Designing a minibinder for human Protein C10

Covering a protein surface means taking its water away. Hydrocarbon side chains give that water up readily, while polar groups usually need a new partner in exchange. The largely helical site on human Protein C10 poses both problems at once, with leucines and methionines lying near amides and charged groups. Here a 63-residue minibinder lays two helices against it, and we compare a series of variants. The structures are computed, and every gain or loss in binding is a prediction, not a measurement.

The target sequence: ASASTQPAALSAEQAKVVLAEVIQAFSAPENAVRMDEARDNACNDMGKMLQFVLPVATQIQQEVIKAYGFSCDGEGVLKFARLVKSYEAQDPEIASLSGKLKALFLPPMTLPPHGPAAGGSVAAS

The starting binder: QSRRRRRITLRFFRYMLRFLRRAPRSGRREVRIHVLIFVLYFADDADPEVQRLAARIREVVNN

A model of the two together, with the target as the first chain:
Amino acid sequence: ASASTQPAALSAEQAKVVLAEVIQAFSAPENAVRMDEARDNACNDMGKMLQFVLPVATQIQQEVIKAYGFSCDGEGVLKFARLVKSYEAQDPEIASLSGKLKALFLPPMTLPPHGPAAGGSVAAS
Amino acid sequence: QSRRRRRITLRFFRYMLRFLRRAPRSGRREVRIHVLIFVLYFADDADPEVQRLAARIREVVNN
Repeated sequence: ASASTQPAALSAEQAKVVLAEVIQAFSAPENAVRMDEARDNACNDMGKMLQFVLPVATQIQQEVIKAYGFSCDGEGVLKFARLVKSYEAQDPEIASLSGKLKALFLPPMTLPPHGPAAGGSVAAS
Repeated sequence: QSRRRRRITLRFFRYMLRFLRRAPRSGRREVRIHVLIFVLYFADDADPEVQRLAARIREVVNN
């Protein structure tokens, strides 16, 4: 069996390296395009956000973390996310990097759950 | 900025929970892992309402 397929734990220093690489992967032009296209397809619809946007975000992460012994699937990403969360309280740098990653998950302020509806109040006037 | 991110998270989690409760089981299973990852990253906010919603979302997708 491959020693790299399921690490028991990464150190905080190793987790920082992987987390930084994940963040860099989201910034790569091809992945930024993948996320933007997914967001456009979702059109601020919650079902489409879950079906199109979140899976792309998972795919980008799994492609990076597989090099560090995580399975290349959502379960691997979930394990990685748990590891990061376990270090956040004790490591300010991990907390900072985690915040940057969270910002990449949330669309820039234009994608609250219900987006483009007029809000109703204007029509009432 | 972090205050605005919390407000958006709360609204997102509320809509997410509403959608998932109404979705058929096959739809919940399809998105389950991605939802769990998302919620895990955001459930560590100190906001008790975010934590409460995260727990309910986890319950719904795991059923």

Each mutant is built from the best design so far, called the reference, and compared with it. The starting binder is the first reference.

F19Y, in the binder's first helix, is predicted to leave binding about the same. Tyrosine rests against target M46, G47 and L50 just as phenylalanine does, and its hydroxyl finds no partner on the target. The shared ring seems to do the work, and F19 stays.

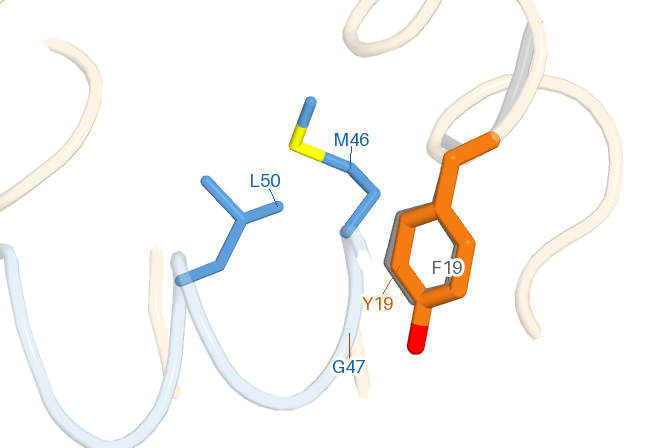
Binder replacement F19Y, with the old side chain in gray, the new one in orange, and target M46, G47 and L50 in blue. The close-ups each come from a single predicted structure, whose polar contacts are dashed; the text follows the consensus of the predictions, so the two can differ.

One turn earlier, M16Y gives a mutant that is predicted to bind more weakly. Both side chains reach target M46 and L50, but a flexible, nonpolar chain has become a rigid ring with a polar tip. Either shape or polarity could sit poorly on this greasy patch. The reference keeps its methionine.

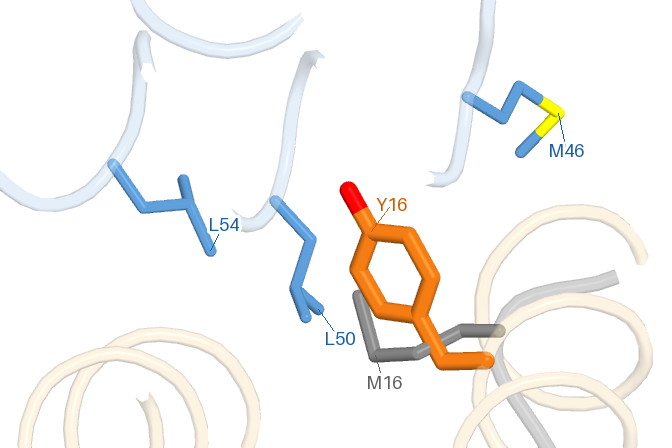
Binder replacement M16Y beside target M46, L50 and L54.

With M16F, predicted binding is essentially unchanged, and the replacement is not kept. Phenylalanine also meets target M46 and L50. Both aromatic mutants lose the contacts of binder F19 with target M46 and binder L20 with target L50, so those losses hardly explain the difference between them. Tyrosine's hydroxyl, costly to strip of water, is the likelier problem.

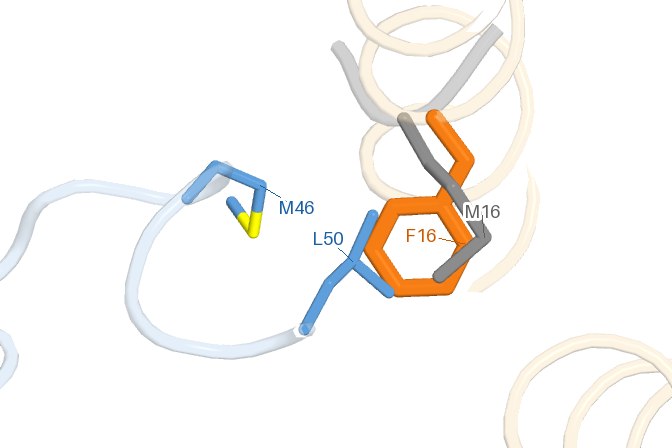
Binder replacement M16F beside target M46 and L50.

The next mutant combines Y15F in the first helix with F38H in the second, and is predicted to bind about as tightly as the reference. Binder Y15 only grazes target M46 and H114, whereas F15 settles against M46. Binder H38 keeps the contact with target L54 but gives up F105 and L106. A gain may offset a loss, or neither may matter much. Neither replacement is retained.

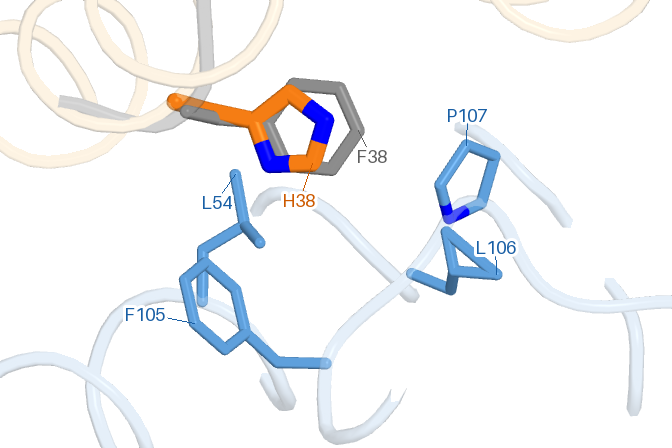
Binder replacement F38H with target L54, F105, L106 and P107.

I33T, in the second helix, is predicted to destabilize the complex greatly. Isoleucine spans target G74, E75 and L78, while threonine reaches only G74. Glycine leaves an open spot on a helix surface, and the smaller, more polar threonine probably cannot cover both that spot and its rim. I33 remains.

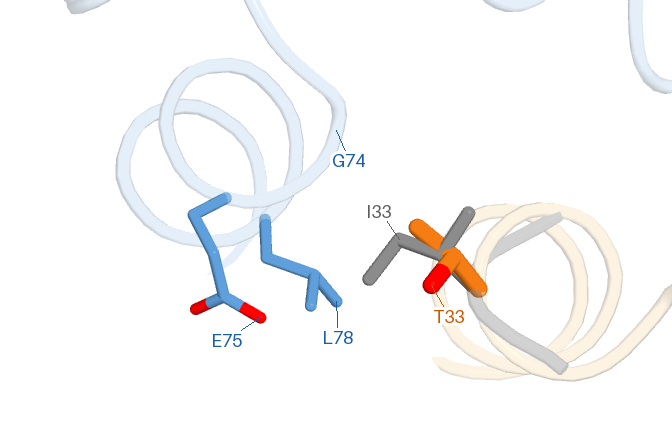
Binder replacement I33T facing target G74, E75 and L78.

A turn further along, the I37Q mutant is predicted to bind far more weakly. Isoleucine sits against target G74, V77 and L78. Glutamine keeps V77, reaches target F105 and forms a hydrogen bond to target Q61, but it leaves G74 and L78, and the binder shifts on the target. The new bond apparently cannot repay the lost nonpolar fit, so I37 stays.

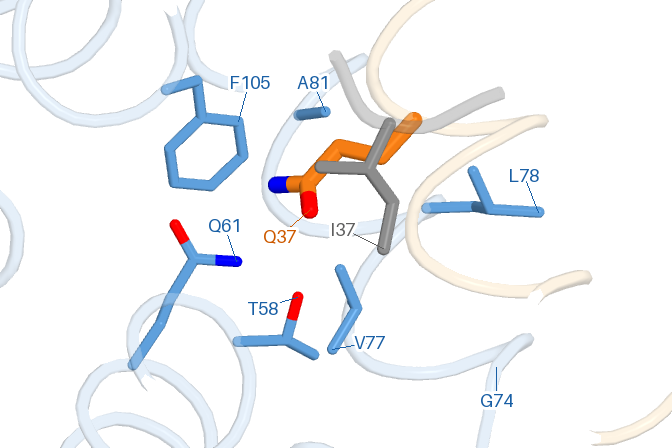
Binder replacement I37Q among target Q61, G74, V77, L78 and F105.

Trimming the first helix's I8 to alanine, I8A, is predicted to destabilize the complex. Isoleucine leans on target L106, while alanine merely brushes target M109 and T110. Lost hydrophobic bulk is a plausible cause, although other mutants lose that L106 contact without penalty, so it cannot be the whole explanation. The reference is unchanged.

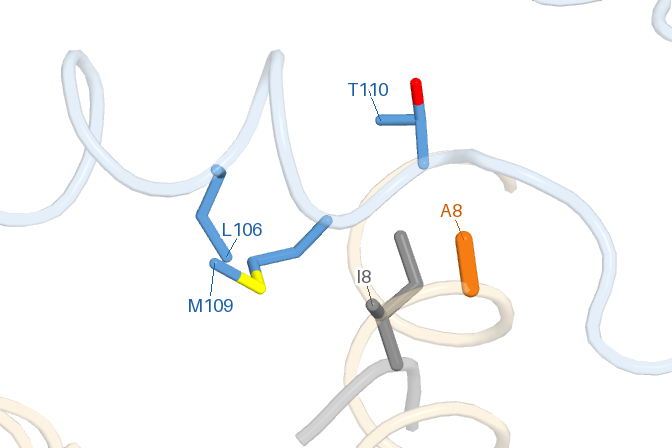
Binder replacement I8A near target L106, M109 and T110.

The Y15R mutant is predicted to bind more tightly. Where tyrosine hardly engages the target, arginine lies along target M46 and forms hydrogen bonds to the backbone and side chain of target N44. A flexible hydrocarbon stem with a polar tip seems suited to this border between helix and loop, though removing the ring could also be what helps. This mutant becomes the reference.

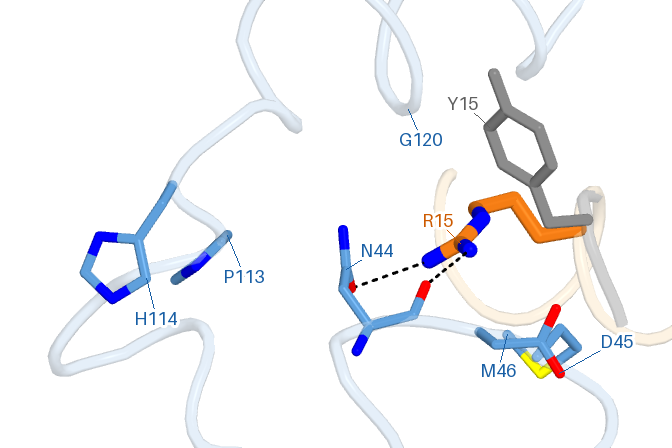
Binder replacement Y15R with target N44, D45, M46 and H114.

In the loop after the binder's second helix, D45P makes no appreciable difference to predicted binding. Aspartate and proline both only skim target K85, which suggests that little depends on this side chain. The binder keeps D45.

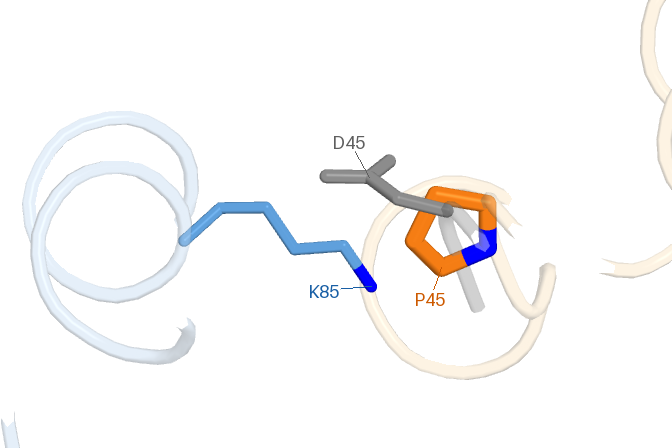
Binder replacement D45P near target K85.

L40T, in the second helix, is predicted to stabilize the complex slightly. Threonine holds on to target A81 and R82 and lets go of K85, while binder I37 gains a contact with target T58. A small polar residue may suit these charged surroundings, or may let the helix settle a little closer. T40 joins R15 in the reference.

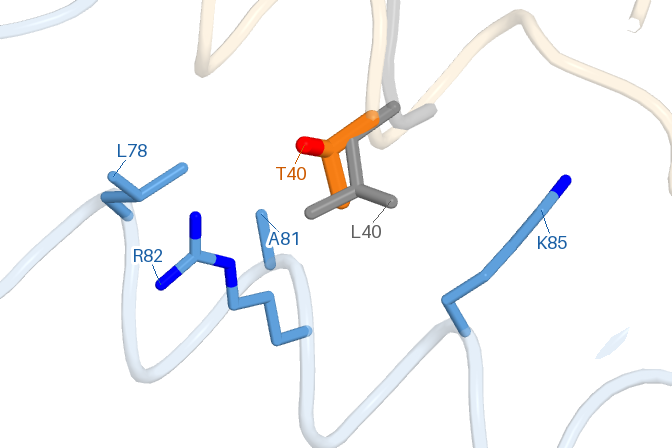
Binder replacement L40T beside target L78, A81, R82 and K85.

Together, the second-helix replacements I33F and F42I give a mutant predicted to bind more weakly. Binder F33 still covers target G74, E75 and L78, but neighboring binder I37 loses target T58 and G74. Binder I42 retains target K102 and L106 and misses F105. The new ring may crowd its neighbor, or the lost ring may be needed; the pair cannot tell us which. Both replacements are dropped.

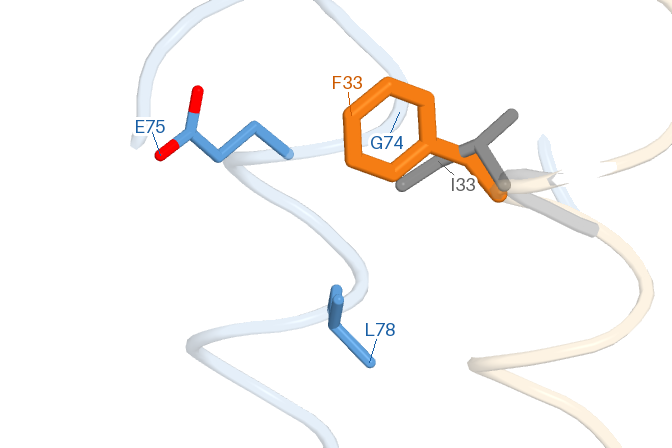
Binder replacement I33F facing target G74, E75 and L78.

R15A is predicted to leave the complex about as stable as before. Alanine loses the hydrogen bond to the backbone of target N44 and scarcely reaches target M46. This suggests that Y15R owes more to removing tyrosine than to arginine's bonds, although new contacts from binder R4 to target P112, P113 and H114 could be compensating here. R15 stays in the reference.

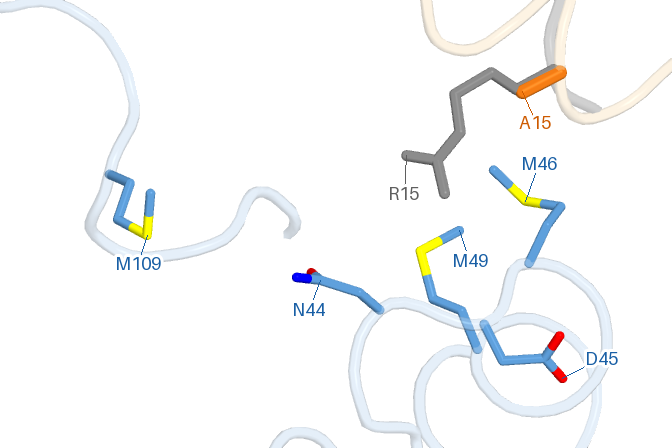
Binder replacement R15A with target N44, D45, M46 and M49.

For H34Y, in the second helix, predicted binding is again level with the reference. Either ring lies against target L54, P55 and T58, but only histidine forms a hydrogen bond to T58. Covering this patch may therefore count for more than the bond does. H34 is retained.

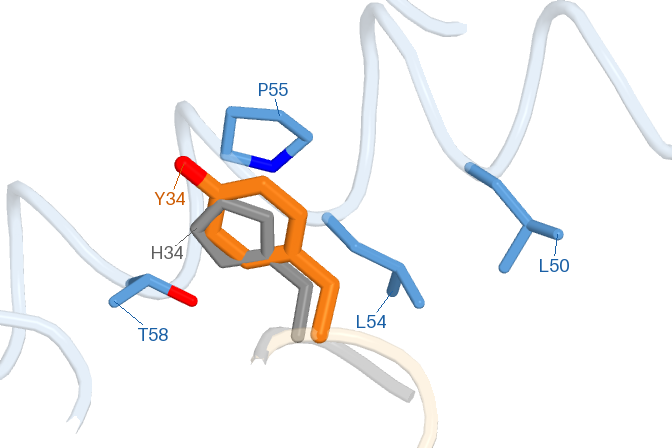
Binder replacement H34Y against target L50, L54, P55 and T58.

Pairing G27I with F38P, both in the second helix, yields a mutant predicted to bind slightly more tightly. Glycine has no lasting contact with the target, and isoleucine only just reaches target Q51. Proline keeps phenylalanine's contact with target F105 but loses L54. Elsewhere, binder R15 gains a hydrogen bond to target N44, and the backbone of binder Y41 gains one to target K85. The contacts at the replaced positions do not explain the result, especially as proline tends to strain a helix. Neither replacement can be credited alone, and both are carried forward.

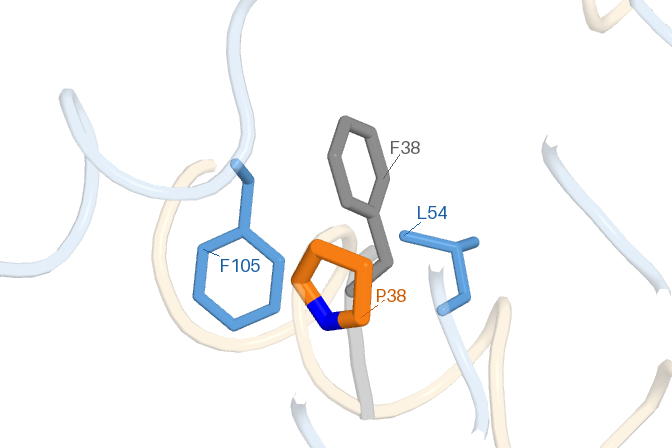
Binder replacement F38P beside target L54 and F105.

That mutant is the best design overall. It carries Y15R, G27I, F38P and L40T, and is predicted to bind far more tightly than the starting binder, with a confidently modelled interface.

Its sequence: QSRRRRRITLRFFRRMLRFLRRAPRSIRREVRIHVLIPVTYFADDADPEVQRLAARIREVVNN

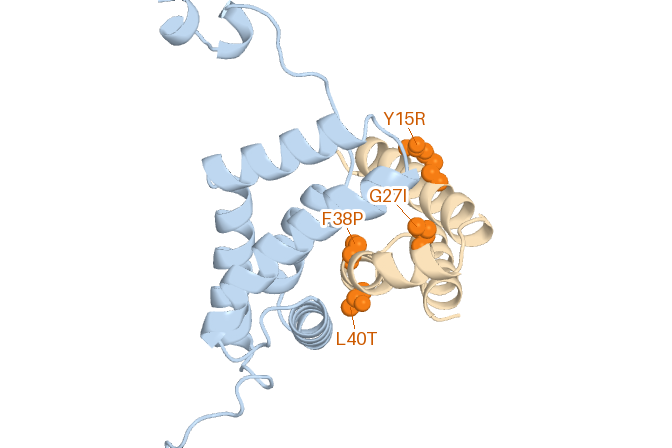
The final complex, with the target in pale blue, the binder in pale orange, and side chains that differ from the start as orange spheres.

The predictions most clearly favor branched, nonpolar side chains at binder positions 33 and 37, where isoleucines cover the target helix around G74 and L78. The polar residues tried there are very costly, even when one adds a hydrogen bond. On the first helix, the predictions prefer isoleucine to alanine at position 8, and methionine or phenylalanine to tyrosine at position 16, facing target L50. Binder F12, Y41 and F42 also line the interface, and binder R32 forms a salt bridge with target E75, but none of these is varied alone.

Other binder positions allow more freedom. Positions 19 and 34 each accept an alternative ring, position 15 appears to do better with arginine or alanine than with tyrosine, and position 40 slightly favors threonine over leucine. Position 38 can do without phenylalanine, at least in the pairs tried. In short, the predictions favor keeping close hydrophobic cover over target L50 and L78, and avoiding polar replacements at binder positions 16, 33 and 37.